# Sequence variants of a 92-residue minibinder against THEM4

The target was the acyl-coenzyme A thioesterase THEM4.

Target sequence: MSEHSLTRQAMEAALRALEQQVQEEQAGTINSWLCPHFESCDPEGRIYTCSFALRKEYANPGGTLHGGLVGVIFDTAMGHLSALYAGGMTPTVTMNISYLRPVPVDGPVLVRSRLDKPGQTINYISAEAFTASAPEKILATASGAYLALRNK

Starting binder, the first parent sequence: DDEEEEKEEKEIEELFKTLIQVFKQAKDFLKKMKKNGDGDEDEEMIIILMFAFKQVKKQLKRKLKDKDEDILKELEELAKMFEELLEEYEKN

Co-folded model of the target and the binder:
């Protein structure tokens, strides 16, 4: 097994463990209802892709995912990636979201996050949301800054 | 339920295999860093491995809470070895 394959497996295991922690420790909360499901990762590119199972109960009056819940799925995905590279919890400092297309609630939505610049103090992460059936049609994007005081 | 127990036992086995693999990879990376000096990419990989070990150990410890004491002891021994490995690296 190659060195890259083992590192990817370790990254995957960590991200799956965070997913399991959400389900077990936060059962009965919105976090457990909007829990990420691991899809893929790339430690060299610092990329993490997960999916969120959505339901019609998560819709706004127009029938698509509530804009605040778009924020929840982005914050969870980017936060988990940030925590991985910081070696621990990294609180959200800022997050900006651009809503490009309606996010359907009748199937899973994928979020692909990338750590753009690791830092001693701040992790800068960008992300995009899409569906598996039309991955080129980006539904929303986000950028965020996460406090990463791991060395302290 | 027997089906649920079988699934959980397989998950425990896979998590343990993962911990051992993470430990071995961390040991290999630290040996390389000692021999060849520090690289930024090597530090990132060690951070990933450290976090992975911590998270998988936490998950496994929860699943072993009410189960076989011998396996729980093996987990704690592996965790102690990993801590000792990291302490040696931090001193250098």
């Amino acid at each position: 097994m190659s060195e890259h394959s083992l590192t990817r497996q370790a990254m995957e295991a960590a991200l799956r463990a965070l997913e399991q922690q959400v389900q077990e420790e936060q059962a009965g909360t919105i976090n457990s209802w909007l829990c990420p499901h691991f899809e893929s990762c790339d430690p060299e590119g610092r990329i993490y892709t997960c999916s969120f199972a959505l339901r019609k109960e998560y819709a706004n009056p127009g029938g698509t995912l509530h804009g605040g819940l778009v924020g929840v799925i982005f914050d969870t995905a980017m936060g988990h990636l940030s925590a991985l590279y910081a070696g621990g919890m990294t609180p959200t400092v800022t997050m900006n979201i651009s809503y490009l297309r309606p996010v359907p609630v009748d199937g899973p939505v994928l979020v692909r996050s990338r750590l753009d610049k690791p830092g001693q103090t701040i992790n800068y992460i960008s992300a995009e949301a899409f569906t598996a059936s039309a991955p080129e049609k980006i539904l929303a994007t986000a950028s965020g800054a996460y406090l990463a005081l791991r060395n302290k | 339920d027997d089906e649920e127990e079988e699934k959980e036992e397989k998950e425990i086995e896979e998590l343990f295999k993962t911990l051992i693999q993470v430990f071995k990879q961390a040991k290999d990376f630290l040996k390389k860093m000692k021999k060849n000096g520090d690289g930024d990419e090597d530090e990132e990989m060690i951070i990933i491995l450290m976090f992975a070990f911590k998270q998988v150990k936490k998950q496994l410890k929860r699943k072993l809470k009410d189960k076989d004491e011998d396996i729980l002891k093996e987990l704690e021994e592996l965790a102690k070895m990993f801590e000792e490995l990291l302490e040696e690296y931090e001193k250098n």

All structures and outcomes below were computed, the outcomes from a model's own rating of each interface; none was measured.

1. The first variant carried a single edit, I47Q, in helix 2 of the binder. Predicted affinity was essentially unchanged, and the parent sequence was kept. Ile47 had lain against the target's Tyr85. Gln47 kept that contact and added a hydrogen bond to the backbone of the target's Ala86. Elsewhere, binder Gln25 lost its hydrogen bonds to the target's Glu3 and Thr7. The gain and the losses may have offset each other, since a polar side chain was evidently tolerated beside Tyr85.

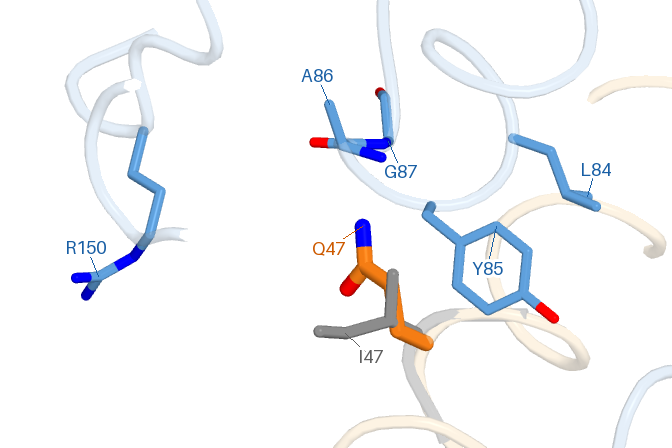
Close-up of I47Q, with the old side chain in gray, the new one in orange, and the target's Leu84, Tyr85, Ala86, Gly87 and Arg150 in blue. Dashes in these pictures mark polar contacts in a single prediction; a bond that most other predictions lack is treated as absent in the text.

2. The next variant also had one edit, Q21V, in helix 1. It came out behind in the prediction, so the parent sequence stood. Gln21 had only brushed the target's Leu6 and Gln9, whereas Val21 sat firmly against Leu6. That local gain came with losses further along the helix: binder Phe29 left the target's Glu3, and binder Lys32 lost its salt bridge to the same residue. The missing charge pair probably outweighed one added nonpolar contact.

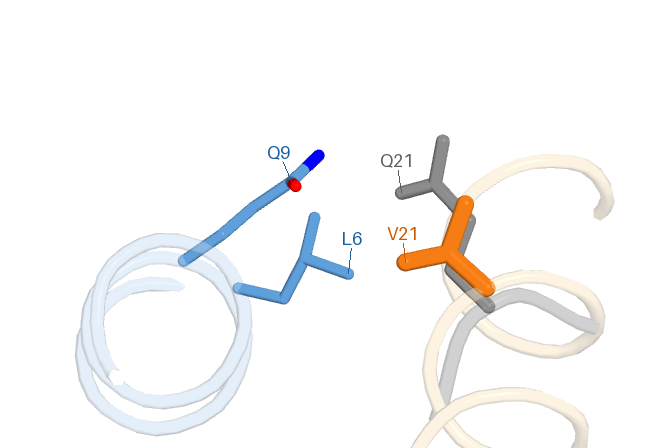
Close-up of Q21V beside the target's Leu6 and Gln9.

3. Two edits were combined here, F29M in helix 1 and F51H in helix 2. The modelled interface deteriorated, and the parent sequence was retained. Phe29 had rested on the target's Glu3; Met29 made only slight contact with Glu3 and Thr7. Phe51 had filled a largely nonpolar site formed by the target's Ala14, Leu18, Ala83, Leu84, Gly87 and Gly88. His51 formed hydrogen bonds to the backbone of Leu84, Tyr85 and Gly87, but no longer lay against Ala14, Leu18 or Ala83. A smaller, more polar ring probably suited that site less well, though the two edits cannot be separated.

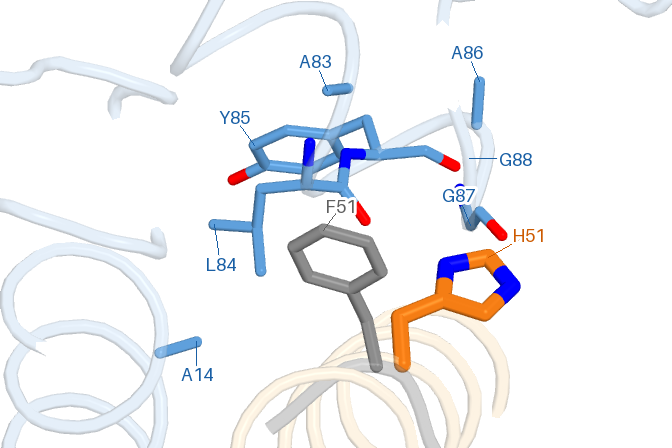
Close-up of F51H among the target's Ala14, Ala83, Leu84, Tyr85, Ala86, Gly87 and Gly88.

4. This variant joined V22L in helix 1 to K58M and R62P in helix 2. Computed binding went down, and the parent sequence was kept. Leu22 gained a firm contact with the target's Ala10, which Val22 had only grazed. Met58 kept a light touch on the target's Gln21 but lost the one Lys58 had made with Glu25. The largest local change was at position 62, where Arg62 had paired with the target's Glu24 and Glu25 and Pro62 made no lasting contact at all. Loss of that positive charge is a likely contributor, although the three edits were tested only together.

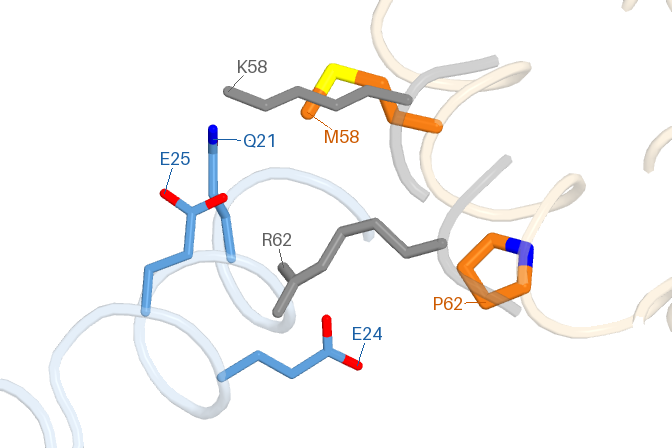
Close-up of R62P and K58M near the target's Gln21, Glu24 and Glu25.

5. F29Y in helix 1 was combined with I48V and K58R in helix 2. Predicted affinity held level, so the parent sequence was not replaced. Tyr29 stayed against the target's Glu3 and added hydrogen bonds to Glu3 and Thr7. Arg58 lay on the target's Gln21 and formed a salt bridge with Glu25, where Lys58 had made only passing contact. Val48, one carbon shorter than Ile48, kept the target's Tyr85 and met Leu84 but gave up Met11. That lost nonpolar contact may have cancelled the polar gains.

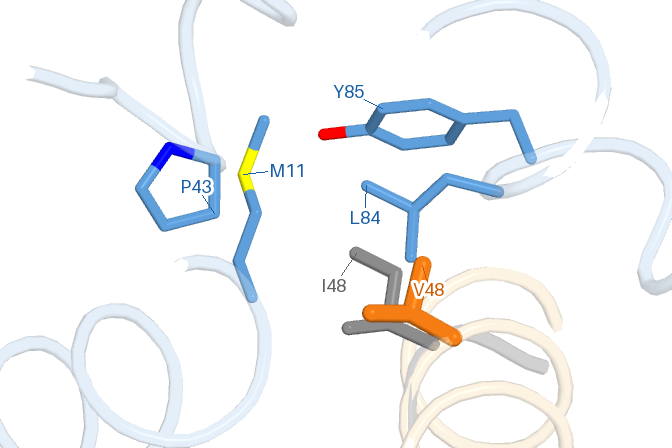
Close-up of I48V with the target's Met11, Pro43, Leu84 and Tyr85.

6. Two neighbouring edits in helix 2, K58N and R62H, made up this variant. It was computed to be strongly unfavorable, and the parent sequence remained in place. Neither Asn58 nor His62 held a steady contact with the target, so the salt bridges from Arg62 to the target's Glu24 and Glu25 disappeared. The whole binder also shifted: Gln25 lost its hydrogen bonds to Glu3 and Thr7, and binder Asp42 came close to the target's Glu3, a pairing of like charges. Removing positive charge opposite two glutamates is the simplest explanation, but it remains an inference.

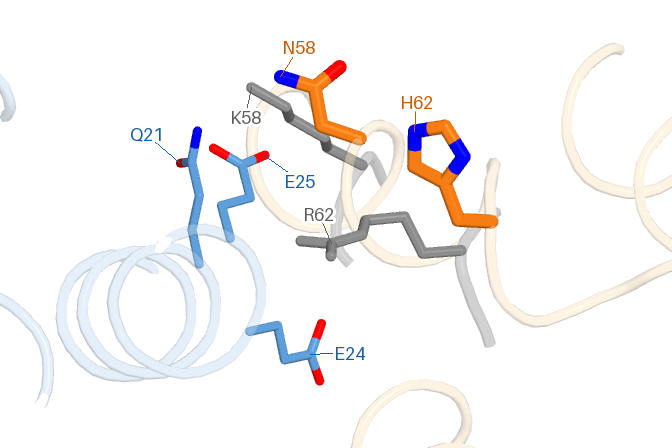
Close-up of R62H and K58N near the target's Gln21, Glu24 and Glu25.

7. Three edits in helix 2 were made at once: F51L, A52M and R62K. The modelled interface deteriorated severely, and the parent sequence was kept. The model did not settle on a reliable placement for this variant, so its new contacts cannot be read. In the parent, Phe51 occupied the nonpolar site around the target's Leu18 and Leu84, Ala52 sat against Ala10, and Arg62 paired with Glu24 and Glu25. Since R62K preserved the positive charge, the loss of the aromatic ring or the added bulk at position 52 seems the likelier cause, but the variant does not tell them apart.

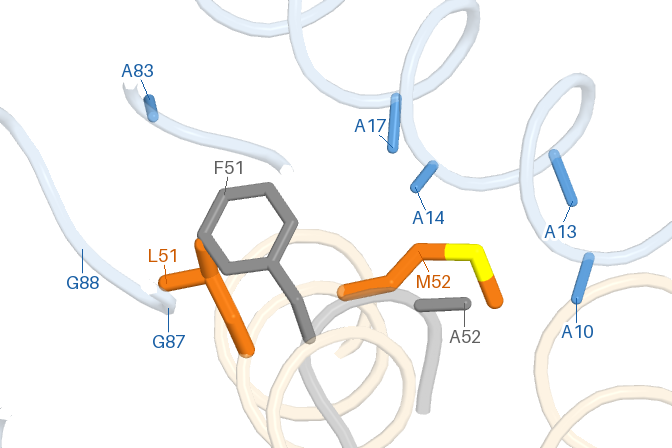
Close-up of F51L and A52M with the target's Ala10, Ala13, Ala14, Ala17, Ala83, Gly87 and Gly88.

8. Another triple variant in helix 2 carried I48L, L49I and R62I. Predicted affinity decreased sharply, leaving the parent sequence as it was. Again the binder had no dependable position in the model. Ile48 had previously lain against the target's Met11 and Tyr85, while Leu49 had only skimmed Ala10. Those two edits exchanged nonpolar side chains of equal size. R62I was the more drastic change, replacing the charge that had faced Glu24 and Glu25, and it may have mattered most, though nothing here isolates it.

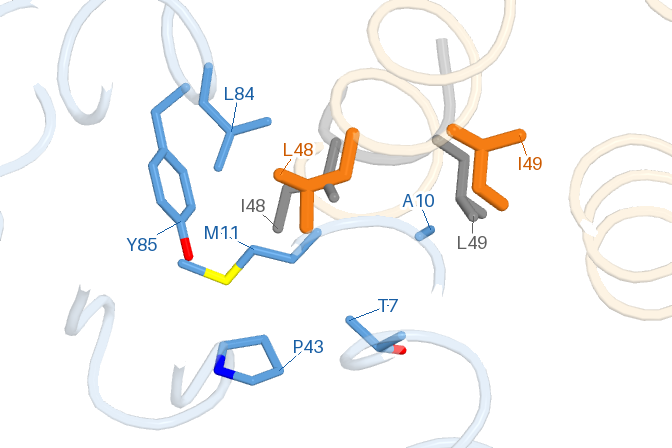
Close-up of I48L and L49I with the target's Thr7, Ala10, Met11, Pro43, Leu84 and Tyr85.

9. Q21I and M33L in helix 1 were combined with K58Q in helix 2. The variant came out behind in the prediction, and the parent sequence was retained. Ile21 touched the target's Gln9 only lightly and no longer reached Leu6. Position 33 had no steady contact before or after the edit. Gln58 lost the faint contacts Lys58 had made with the target's Gln21 and Glu25, and Gln25 gave up its hydrogen bonds to the backbone of Glu3 and Thr7. One plausible reason is that the nonpolar side chain at 21 found no nonpolar partner.

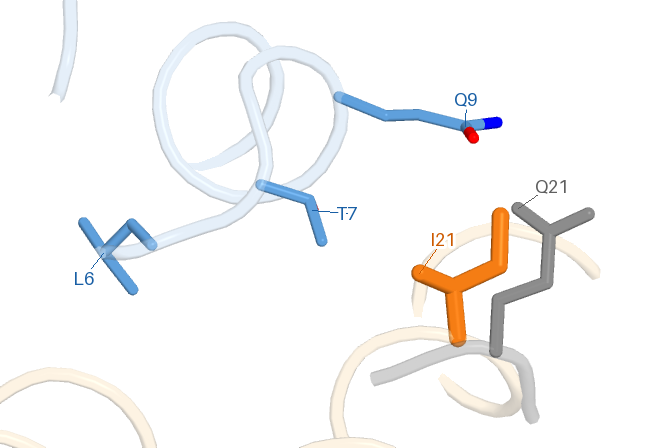
Close-up of Q21I near the target's Leu6, Thr7 and Gln9.

10. A single edit, M45K, was made near the start of helix 2. Predicted affinity increased, and the variant became the new parent sequence. Met45 had rested on the target's Thr7 and Pro43, whereas Lys45 made only light contact with Glu3 and Thr7. Gln25 lost all its hydrogen bonds to Glu3 and Thr7, yet the prediction still improved. Binder Glu44 now met the target's Tyr85, and Ile48 met Ala10. A positive charge near the acidic Glu3 probably helped, even without a settled salt bridge.

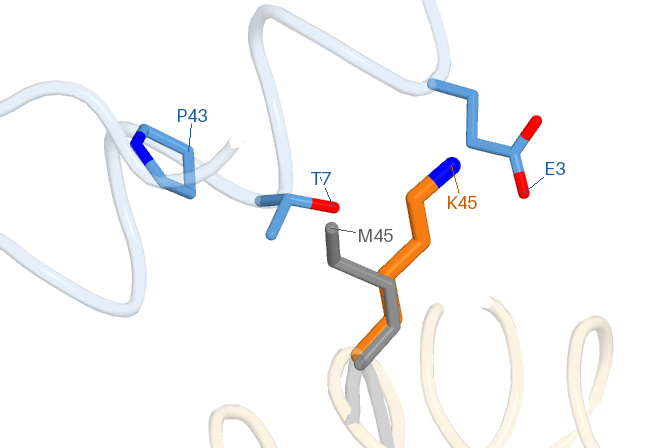
Close-up of M45K with the target's Glu3, Thr7 and Pro43.

11. On the Lys45 parent, Q21Y in helix 1 was paired with F51Y in helix 2. The modelled interface deteriorated, and the parent sequence was kept. Tyr21 lay against the target's Leu6 and Gln9 and formed a hydrogen bond with Gln9, clearly more than Gln21 had managed. Tyr51 kept every contact of Phe51. Arg62, however, no longer rested on the target's Glu24. The local contacts therefore do not explain the decline; the polar hydroxyl that tyrosine brought to the nonpolar site at 51 is one possible cause.

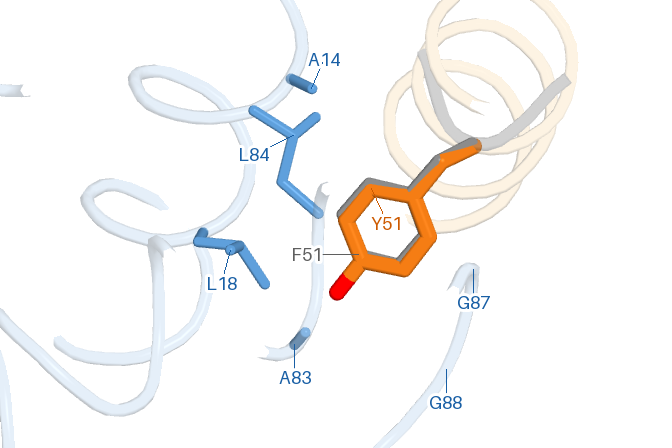
Close-up of F51Y with the target's Ala14, Leu18, Ala83, Leu84, Gly87 and Gly88.

12. I48R, F51L and Q59R, all in helix 2, were introduced together. Computed binding went down steeply, and the parent sequence stayed. The model gave no trustworthy placement for the complex. In the parent, Ile48 had lain against the target's Thr7, Ala10, Met11 and Tyr85, Phe51 had filled its nonpolar site, and Gln59 had rested on Gln20. Putting a charged arginine where isoleucine had met Ala10 and Met11 was probably costly, but the share of each edit is unknown.

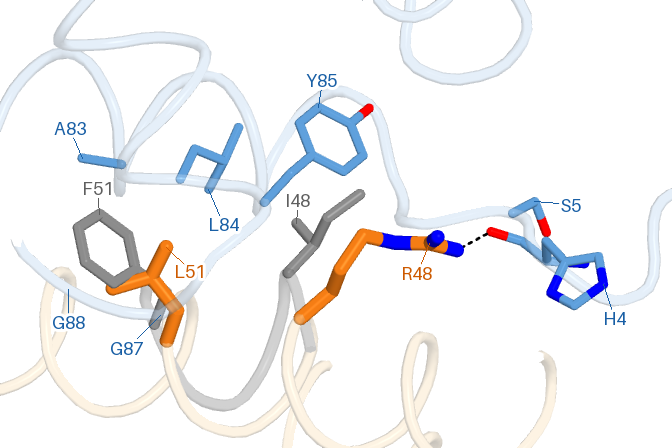
Close-up of F51L and I48R with the target's His4, Ser5, Ala83, Leu84, Tyr85, Gly87 and Gly88.

13. I47Q was tried again, now alone on the Lys45 parent. Predicted affinity stayed about the same, and the parent sequence was not changed. This time Gln47 made only light contact with the target's Leu84, Tyr85, Ala86 and Gly87, in place of Ile47's firmer hold on Tyr85. The prediction thus appeared indifferent to whether this side chain was polar or nonpolar.

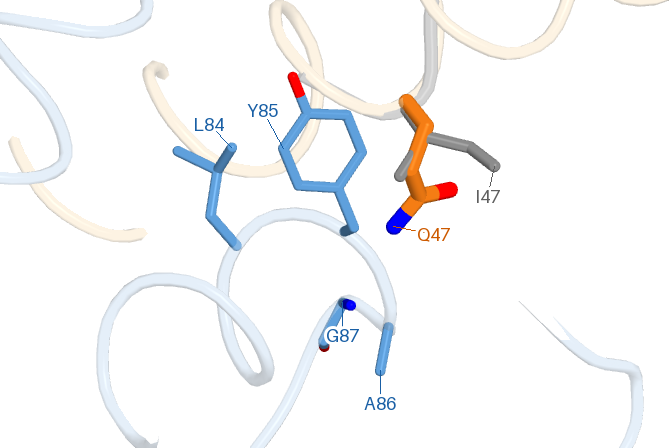
Close-up of I47Q with the target's Leu84, Tyr85, Ala86 and Gly87.

14. Q25L and D28S in helix 1 were combined with Q59L in helix 2. The variant came out ahead in the prediction and became the parent sequence. Leu25 lay against the target's Glu3, Leu6 and Thr7, replacing a Gln25 that had met Leu6 alone. Ser28 formed a hydrogen bond with the target's Glu3, which Asp28 had not contacted. Leu59 kept Gln20 and added Ala17, and Lys45 formed a salt bridge with the target's Glu44. The two leucines probably suited the nonpolar Leu6 and Ala17, but the three edits share the credit.

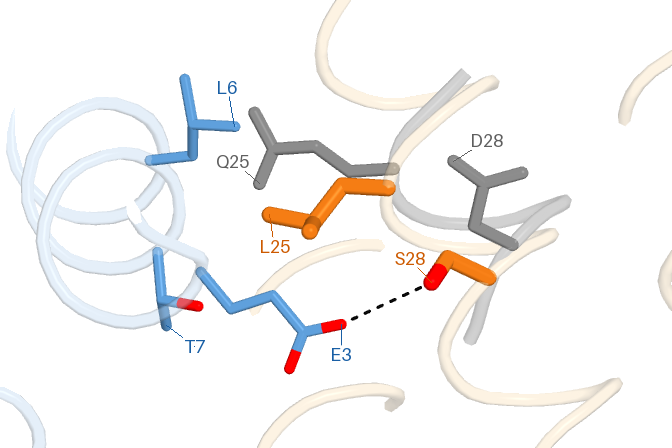
Close-up of Q25L and D28S with the target's Glu3, Leu6 and Thr7.

15. F29L in helix 1 was joined to I47Q in helix 2. The modelled interface improved, and these edits too were carried into the parent sequence. Leu29 still rested on the target's Glu3, and Gln47 on Tyr85. Lys45 moved its salt bridge from the target's Glu44 to Glu3, while Ser28 lost its hydrogen bond there and Asp42 came near the same glutamate. Because I47Q alone had twice left the prediction level, F29L may have supplied the gain, but it was not tested alone.

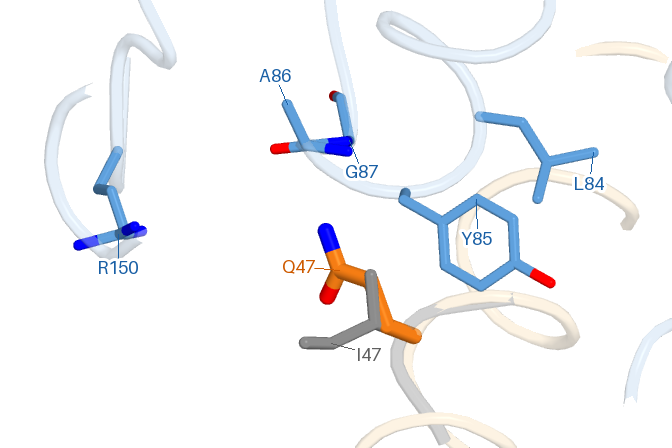
Close-up of I47Q with the target's Leu84, Tyr85, Ala86, Gly87 and Arg150.

16. This variant combined T18W in helix 1 with F51W and Q55D in helix 2. It was computed to be far less favorable, and the parent sequence was kept. Trp18 gained contacts with the target's Leu6, Gln9 and Ala10, and Trp51 covered the whole site of Phe51. Asp55 exchanged the target's Leu18 for Ala17. Meanwhile Leu29 left Glu3, Lys32 lost its salt bridge there, and Gln47 left Tyr85. The added bulk may have displaced these contacts near Glu3, although the edits cannot be judged separately.

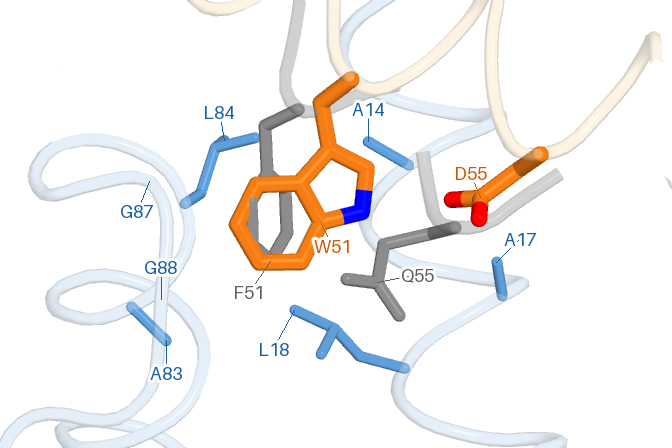
Close-up of F51W and Q55D with the target's Ala14, Ala17, Leu18, Ala83, Leu84, Gly87 and Gly88.

17. D2N, near the start of helix 1, was paired with D68F in a loop. Predicted affinity decreased, and the parent sequence stood. Neither position had a steady contact with the target before or after the edits, so the contacts do not explain the result.

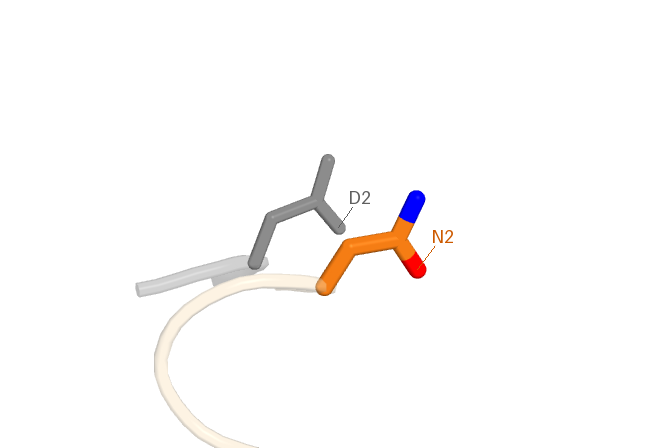
Close-up of D2N, with no target residue near enough to be drawn.

The best design overall was therefore the parent sequence set by the fifteenth variant, carrying Q25L, D28S, F29L, M45K, I47Q and Q59L. Its predicted affinity was far higher than that of the starting binder.

Best design: DDEEEEKEEKEIEELFKTLIQVFKLAKSLLKKMKKNGDGDEDEEKIQILMFAFKQVKKLLKRKLKDKDEDILKELEELAKMFEELLEEYEKN

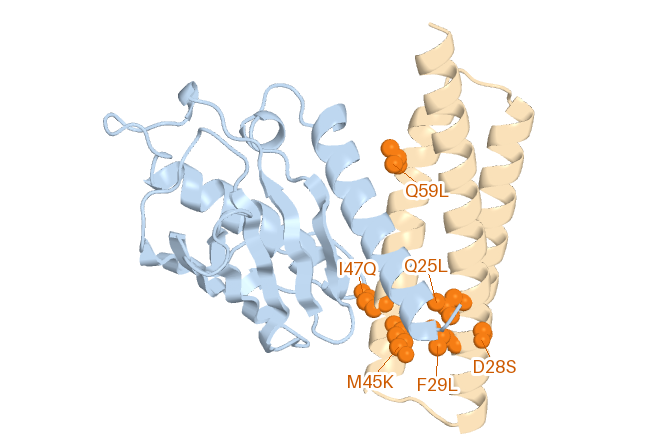
The whole final complex, with the target in pale blue, the binder in pale orange, and side chains that differ from the start as orange spheres.

Taken together, the predictions favor a binder whose helix 2 presents a nonpolar face with charged residues towards its ends. Phenylalanine at 51 is the safest choice for the site around the target's Ala14, Leu18, Ala83 and Leu84: histidine, leucine, tyrosine and tryptophan all appeared in variants that fell behind, though always alongside other edits. Isoleucine at 48 suits Met11 and Tyr85; valine appeared in a variant that held level, while leucine and arginine appeared only in poor ones. Ala52, against the target's Ala10, is best kept small, on the evidence of one combined variant.

Charge matters at the edges. Arginine at 62 faces the target's Glu24 and Glu25, and every variant that replaced it fell behind, again never in isolation. Lysine at 45, near Glu3, has the clearest support, because it was tested alone. Lys32 also pairs with Glu3. Leucines at 25, 29 and 59 are favored as parts of successful combinations, and position 47 accepts either isoleucine or glutamine.

The predictions advise against replacing Gln21 with a nonpolar side chain, since valine alone was unfavorable there, and against losing positive charge opposite the target's glutamates. They also caution that extra contacts at one position do not guarantee a better interface.